Biochemist: The target is a fructose-specific permease from Bacillales, possibly just one domain of it, and the binder is a 69-residue minibinder.

Target sequence: MELSDILDENIIFPKANYTSKEEVLNGLADLLKKEGYIRDTQEFLQAVYNRENEGVTGIGNLLAIPHGKSESVESPGVAITTLNSKVDWESLDDEGAQIVFLIAIGTENSKDHLTLLSQIARKLGNDEVNTKLLSAQNKKEIVQILTS

Starting binder: SNQEIVDKILSEKLFTMILLAREVKKIVEKELPGLSRKETTETVSRIMNKIIDTVEAILKKVIDYILSQ

Backbone model:
Amino acid sequence: MELSDILDENIIFPKANYTSKEEVLNGLADLLKKEGYIRDTQEFLQAVYNRENEGVTGIGNLLAIPHGKSESVESPGVAITTLNSKVDWESLDDEGAQIVFLIAIGTENSKDHLTLLSQIARKLGNDEVNTKLLSAQNKKEIVQILTS
Amino acid sequence: SNQEIVDKILSEKLFTMILLAREVKKIVEKELPGLSRKETTETVSRIMNKIIDTVEAILKKVIDYILSQ
């Protein structure tokens, strides 16, 4: 499973004007619902907030990777937004978030999820990718950055 | 539960690999200061790909073990 197999530009929203963590998570979950990745937005978001309560998901350099494992997930996916201004987000460097990857994980196939998370880690481990993502003007550019 | 342990391992793996890549970049820049930015990125990527591949292979076996208990 490659990242190019899972990326879907229909759940990518660059240059968003969300002003809070709640708006980001609601907006990305709504994209996942609209495109059939999750059946129930509130059930999925409950799993995401349960994880948020266990520890930070902001890993510094304005990157946050909230995630949820839920029976509501029909297909694993990653909804992505970049923001015009950073928002408050519990993070390792206290700088908030401006790039958010919301990862939807189903309750089966843990090895497939491991493979997906490994591919995400390969890309996000390159901090030049984060810089390019903040400069991207549209969803196709984001896909090109993550698949090149 | 055993599945909860697996889920936590997967979550921690993602964070750990991203954070490790940042530390590897710092080491490469300090120890190999003559590399261009592109060469630094390629070197870090090569190192991290080996680490991620190895960790993924090990964790697939660990997941099987945990879930069989």
């Amino acid at each position: 499973m490659e990242l190019s197999d899972i990326l879907d530009e229909n759940i990518i929203f660059p240059k968003a004007n969300y002003t809070s963590k709640e708006e980001v998570l609601n907006g990305l979950a709504d994209l996942l619902k609209k495109e059939g990745y999750i059946r129930d937005t509130q059930e999925f978001l409950q799993a995401v907030y349960n994880r948020e309560n266990e520890g930070v998901t902001g890993i510094g350099n304005l990157l946050a990777i909230p995630h949820g494992k839920s029976e509501s997930v029909e297909s694993p996916g990653v909804a992505i937004t970049t923001l015009n201004s950073k928002v408050d987000w519990e993070s390792l460097d206290d700088e908030g978030a401006q790039i958010v990857f919301l990862i939807a994980i189903g309750t089966e196939n843990s090895k497939d999820h491991l493979t997906l998370l490994s591919q995400i880690a390969r890309k996000l481990g390159n901090d030049e990718v984060n810089t390019k993502l903040l400069s991207a003007q549209n969803k196709k550019e984001i896909v090109q950055i993550l698949t090149s | 539960s055993n599945q909860e342990i697996v889920d936590k391992i997967l979550s921690e793996k993602l964070f750990t690999m991203i954070l490790l890549a940042r530390e590897v970049k710092k080491i490469v820049e300090k120890e190999l200061p003559g590399l261009s930015r592109k060469e630094t990125t390629e070197t870090v990527s090569r190192i991290m790909n080996k680490i991620i591949d190895t960790v993924e292979a090990i964790l697939k076996k660990v997941i099987d073990y945990i879930l069989s208990q």

What is the site like?

Structural biologist: The binder's two helices cover a hydrophobic patch that includes target Ile59, Ile65, Leu114, Leu117 and Ala121, bordered by charged residues such as Arg51, Lys111 and Arg122. All structures and binding outcomes here are computed, not measured. Each mutant is compared with the baseline, the best design so far.

Biochemist: Binder Lys8, in the first helix, only grazes target Glu54. Would Lys8Leu make a stronger or a weaker candidate?

Structural biologist: Much weaker, the prediction says. Leucine finds no lasting contact, and among other shifts, binder Arg37 loses its salt bridge to target Glu128. The local contacts don't explain so large a drop.

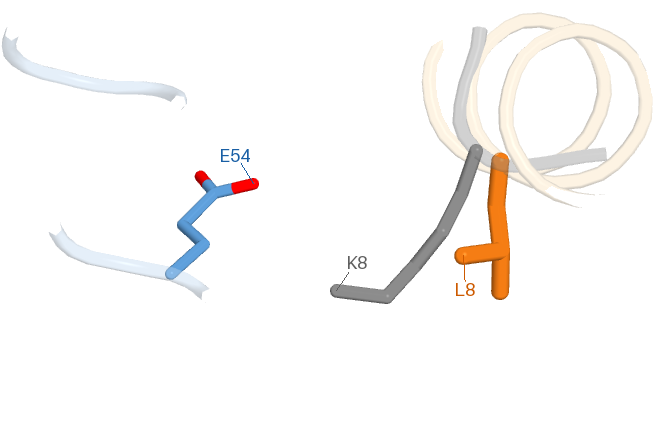
Lys8Leu beside target Glu54, with the old side chain gray, the new one orange and target residues blue. Only one of the repeated predictions is pictured each time, with dashes for its possible hydrogen bonds; a bond that most other predictions lack is treated as absent in the text.

Biochemist: Binder Lys60, in the second helix, rests against target Lys111. Does Lys60Trp improve binding?

Structural biologist: No, predicted binding is worse. Tryptophan still touches Lys111, and some packing is gained elsewhere, so the contacts leave the loss unexplained.

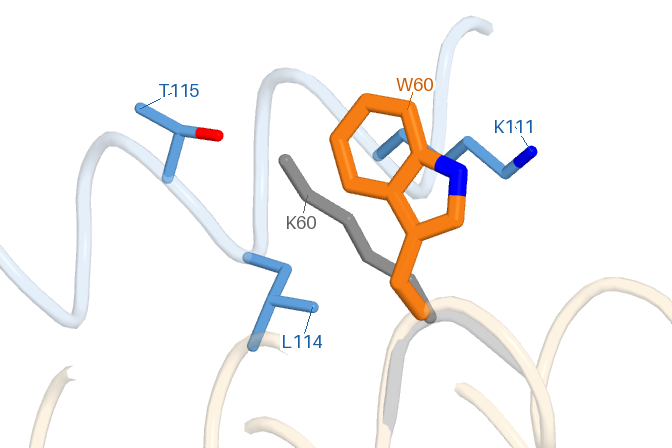
Lys60Trp with target Lys111, Leu114 and Thr115.

Biochemist: Binder Ile52, in the second helix, lies against target Ser118 and Arg122. Does Ile52Leu bring stronger binding than the baseline's?

Structural biologist: No, modelled binding weakens sharply. Leucine keeps Arg122, but both it and binder Lys13 stop packing against Ser118. Isoleucine's branch near the backbone probably fits this target helix better.

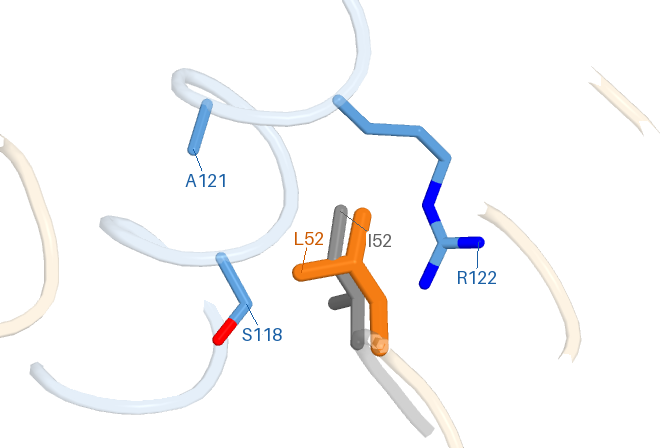
Ile52Leu with target Ser118, Ala121 and Arg122.

Biochemist: Binder Asp64, late in the second helix, forms a salt bridge with target Lys111. Is Asp64His a tighter or a looser binder?

Structural biologist: Far looser, by prediction, with no reliable placement on the target. Histidine is mostly neutral, so losing the charge pair is a plausible cause.

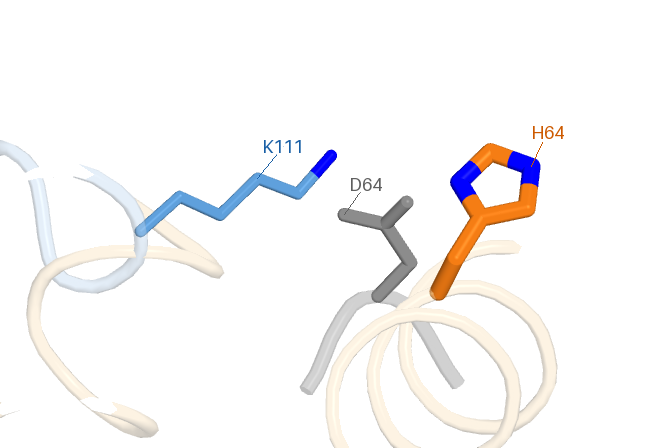
Asp64His laid onto the earlier design's pose, with target Lys111.

Biochemist: Binder Gln3, early in the first helix, hydrogen-bonds to target Ser110. Would Gln3Tyr be a stronger or a weaker candidate?

Structural biologist: Much weaker, as computed, and the arrangement is too uncertain to read contacts from. A rigid ring may be unable to reproduce glutamine's hydrogen bond.

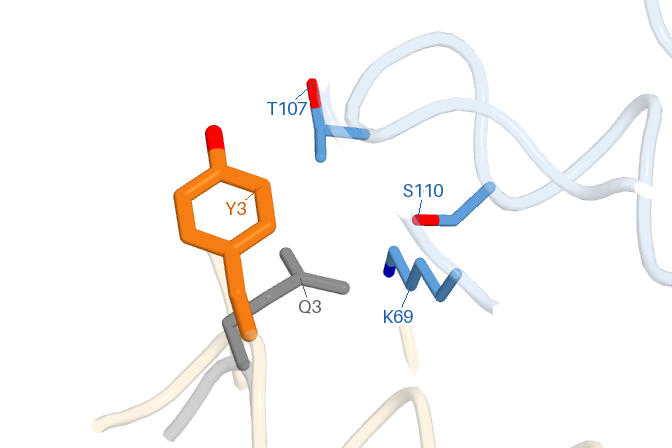
Gln3Tyr with target Lys69, Thr107 and Ser110.

Biochemist: Back to binder Asp64 and its bridge to target Lys111. Does Asp64Ala improve binding?

Structural biologist: No, it is predicted to bind far worse. Alanine has no stable contact, and losses elsewhere include binder Gln3's bond to target Ser110. Since small and large replacements both suffer, the negative charge probably matters.

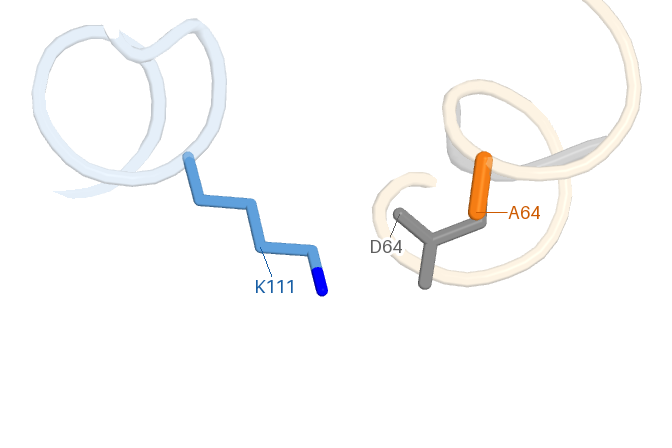
Asp64Ala with target Lys111.

Biochemist: Binder Leu14, midway along the first helix, nestles among target Ile65, Leu117, Ile120 and Ala121. Does Leu14Tyr strengthen binding?

Structural biologist: No, expected binding falls steeply, and no dependable bound structure emerges. This hydrophobic pocket likely has trouble accommodating a larger ring and its polar hydroxyl.

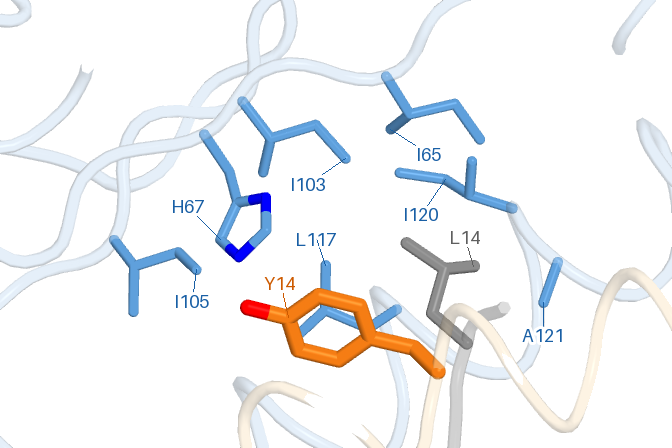
Leu14Tyr amid target residues including Ile65, Leu117, Ile120 and Ala121.

Biochemist: A turn along, binder Ile18 touches target Ile59, Ala121 and Leu124. Is Ile18Met tighter or looser than the baseline?

Structural biologist: Much looser in the model. Methionine keeps Ile59 and Leu124 but loses Ala121, while binder Glu12 comes near the like-charged target Glu54. An unbranched side chain may seat the helix differently.

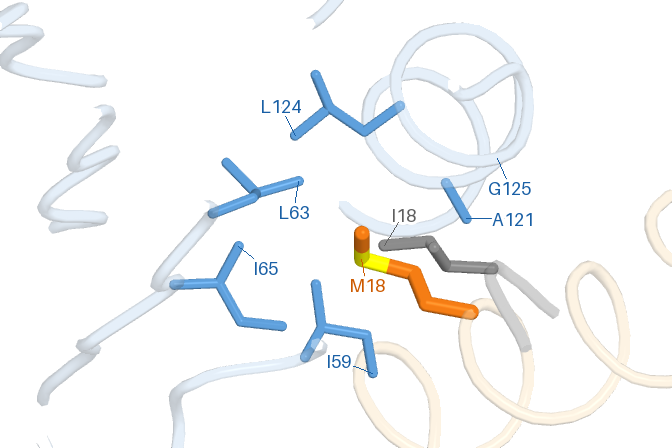
Ile18Met amid target residues including Ile59, Ala121 and Leu124.

Biochemist: At that same patch, would Ile18Val be a stronger or a weaker candidate?

Structural biologist: Weaker, the prediction suggests. Valine also keeps target Ile59 and Leu124 and loses Ala121. It is branched like isoleucine but a carbon smaller, so both shape and volume seem to count.

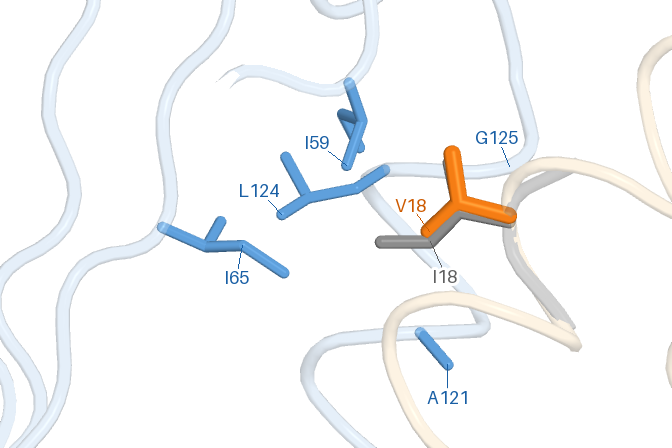
Ile18Val amid target residues including Ile59, Ala121 and Leu124.

Biochemist: Binder Ser11, in the first helix, hydrogen-bonds to target Arg51 and His67 and leans on the latter. Does Ser11Asp improve binding?

Structural biologist: Yes, predicted binding improves. Aspartate keeps a hydrogen bond to His67 and settles against Arg51 in a salt bridge. That charge pairing probably outweighs the lost contact between binder Leu14 and target Ile65. This mutant becomes the baseline.

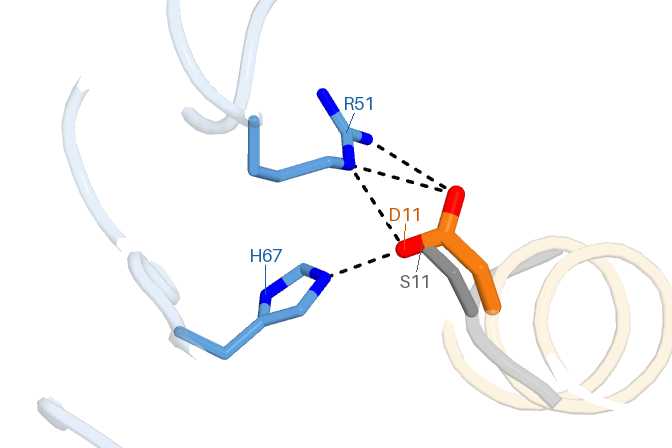
Ser11Asp with target Arg51 and His67.

Biochemist: Next door, binder Leu10 touches target Leu114. Does Leu10Gln bring stronger binding than the new baseline's?

Structural biologist: No, computed binding weakens greatly. Glutamine hydrogen-bonds to the backbone of target Ser110, but both it and binder Ile63 lose contact with Leu114. New polar bonds apparently cannot replace that hydrophobic cover.

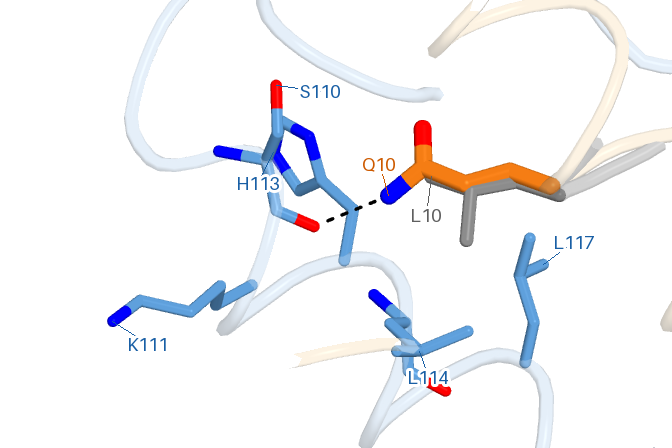
Leu10Gln amid target residues including Ser110, His113 and Leu114.

Biochemist: Binder Val44, in the second helix, has no persistent target contact. Is Val44Thr tighter or looser?

Structural biologist: Neither; predicted affinity is about the same. Threonine is similar in shape and also makes no lasting contact, which likely explains it. The baseline keeps valine.

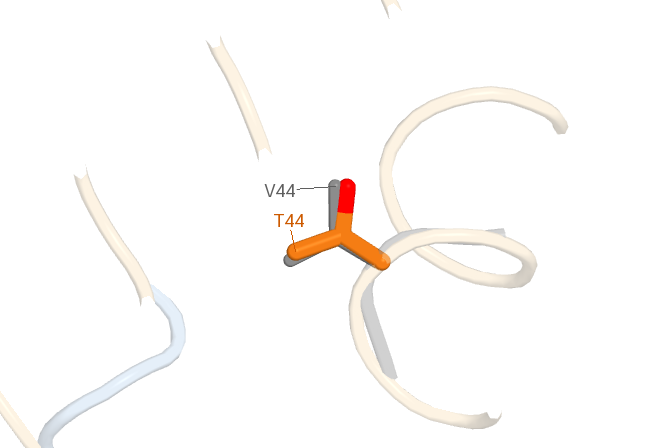
Val44Thr, with no target residue close enough to draw.

Biochemist: Binder Glu56, in the second helix, lies against target Leu114 and hydrogen-bonds to Thr115. Would Glu56Tyr be a stronger or a weaker candidate?

Structural biologist: Far weaker, as modelled, with no trustworthy position on the target. The ring may crowd the target helix while giving up glutamate's polar interaction.

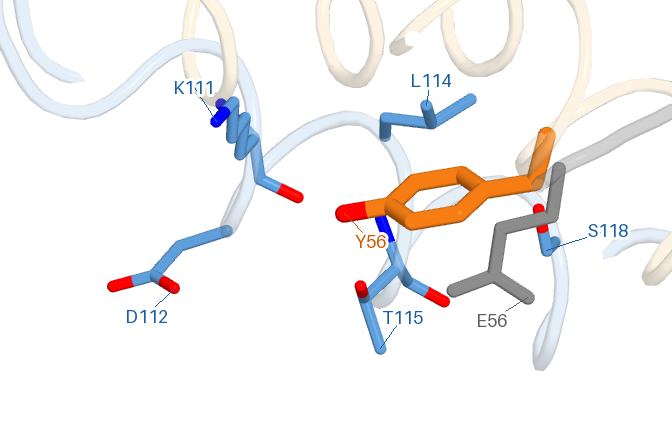
Glu56Tyr laid onto the earlier design's pose, near target Leu114, Thr115 and Ser118.

Biochemist: Binder Ala21, in the first helix, sits against target Gly125. Does Ala21Ser improve binding?

Structural biologist: No, it is predicted to be roughly neutral. Serine keeps that contact, suggesting that either small side chain fits. Alanine stays.

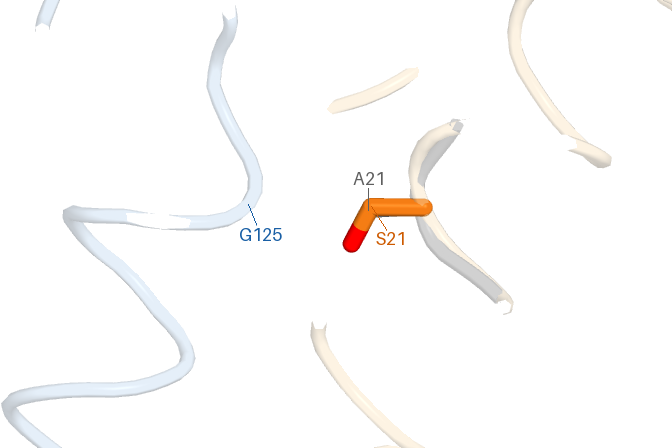
Ala21Ser with target Gly125.

Biochemist: With Asp11 in the binder, its Ile52 still touches target Ser118 and Arg122. Does Ile52Leu strengthen binding in this background?

Structural biologist: No, expected binding weakens. Leucine again keeps only Arg122. Binder Glu56 gains a salt bridge to that arginine, while binder Asn49 stops packing against it. Losing Ser118 in both backgrounds points to a poorer shape match.

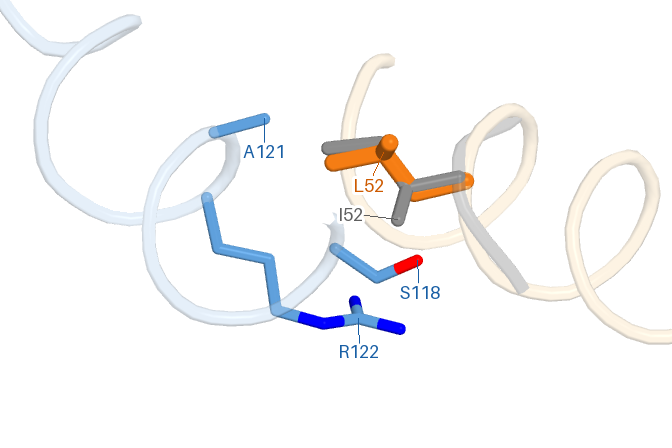
Ile52Leu with target Ser118, Ala121 and Arg122.

Biochemist: Binder Phe15, in the first helix, spans target Thr57, Ile59, Ile65 and His67. Is Phe15Leu tighter or looser?

Structural biologist: Much looser, by prediction. Leucine reaches the isoleucines but misses Thr57 and His67. This surface seems to need the ring's breadth as well as its hydrophobicity.

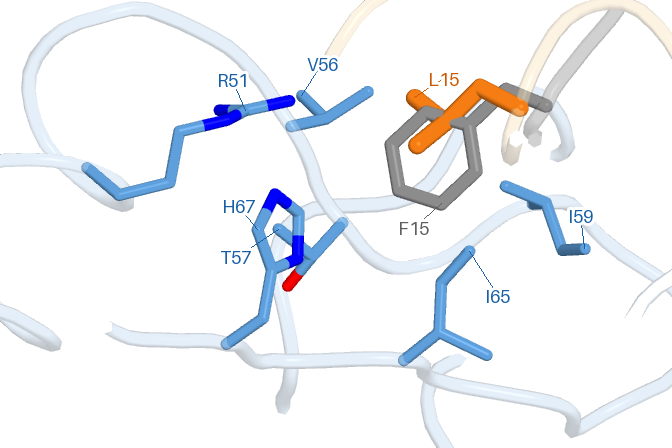
Phe15Leu amid target residues including Thr57, Ile59, Ile65 and His67.

Biochemist: Returning to binder Gln3 and its hydrogen bond to target Ser110, would Gln3Leu be a stronger or a weaker candidate?

Structural biologist: Weaker in the model. Leucine's side chain cannot hydrogen-bond and finds no steady partner. Together with the tyrosine mutant, this suggests that glutamine's flexible polar reach is useful here.

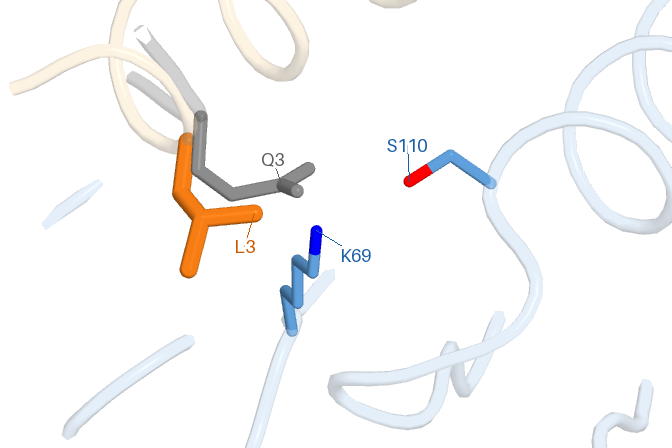
Gln3Leu with target Lys69 and Ser110.

Biochemist: Binder Lys13, in the first helix, touches target Leu114 and Ser118, hydrogen-bonding to the serine. Does Lys13Phe improve binding?

Structural biologist: Yes, the predicted gain is large. Phenylalanine gives up the hydrogen bond but touches both residues and adds target Leu117. Among other shifts, binder Leu10 reaches target His113 and binder Leu14 regains target Ile65, though binder Ile63 leaves Leu114. The ring probably extends the hydrophobic core of the interface. It joins Asp11 in the baseline.

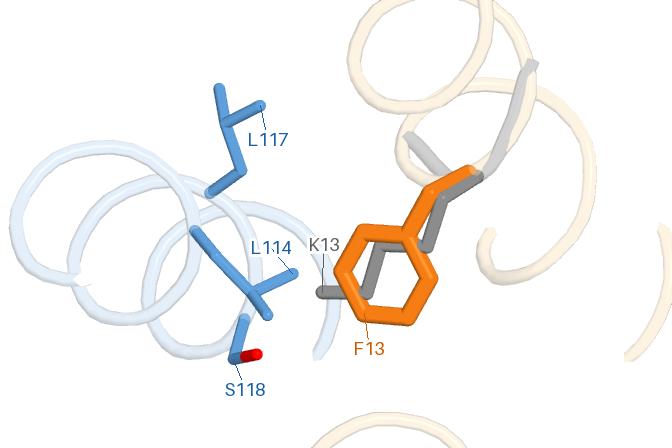
Lys13Phe with target Leu114, Leu117 and Ser118.

Biochemist: Binder Leu59, in the second helix, also touches target Leu114. Does Leu59Met bring stronger binding?

Structural biologist: No, computed binding roughly matches the baseline's. Methionine keeps the contact and seems a comparable hydrophobic partner, although binder Asp64 no longer packs against target Lys111. Leucine stays.

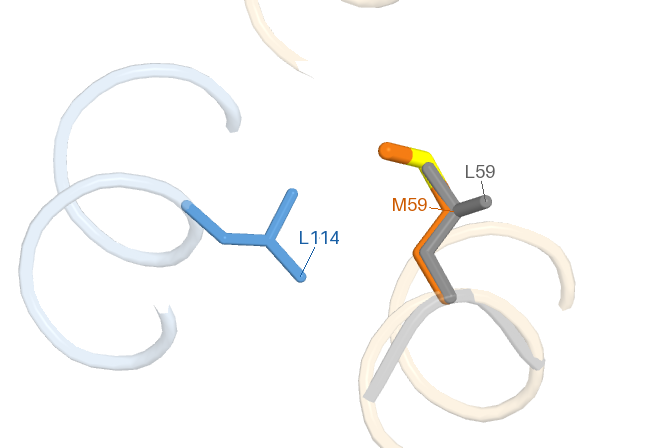
Leu59Met with target Leu114.

Biochemist: Which design comes out best overall?

Structural biologist: Ser11Asp+Lys13Phe, which has a confidently modelled interface and is predicted to bind far better than the starting binder.

Its sequence: SNQEIVDKILDEFLFTMILLAREVKKIVEKELPGLSRKETTETVSRIMNKIIDTVEAILKKVIDYILSQ

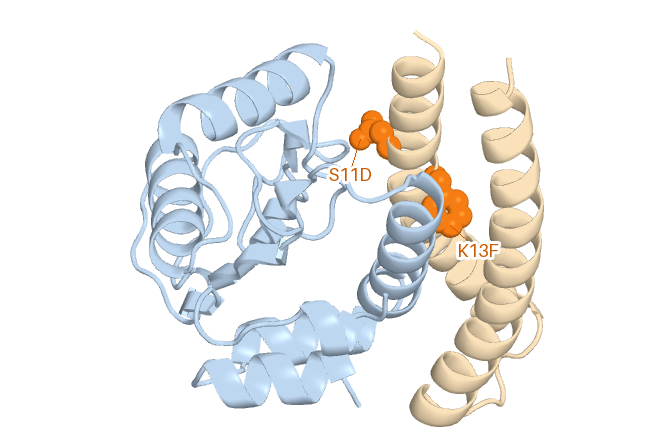
The final complex, with the target pale blue, the binder pale orange and the Ser11Asp+Lys13Phe side chains as orange spheres.

Biochemist: So what does this target want from a binder?

Structural biologist: The predictions favor a closely fitted hydrophobic face on the first helix. Binder Leu10 and Phe13 cover target Leu114, with the ring also reaching Leu117. Binder Leu14 fills the pocket beside target Ile120, binder Phe15 spans target Thr57 and His67, and binder Ile18 reaches target Ala121. On the second helix, isoleucine is preferred to leucine at position 52, against target Ser118.

Around that core, they favor matched polar partners: binder Asp11 for target Arg51, binder Asp64 for target Lys111, and binder Gln3 and Glu56 for target Ser110 and Thr115, respectively. Conservative changes at binder positions 21, 44 and 59 make little difference.

They disfavor removing the charge at binder position 64, making 10 polar, shrinking 15, or reshaping 18 and 52. Nor is added hydrophobicity or bulk enough: tyrosine at 3, 14 or 56, leucine at 3 or 8, and tryptophan at 60 all lower predicted binding. A new ring seems to help where, as at 13, it has room to lie against the target's hydrophobic side chains.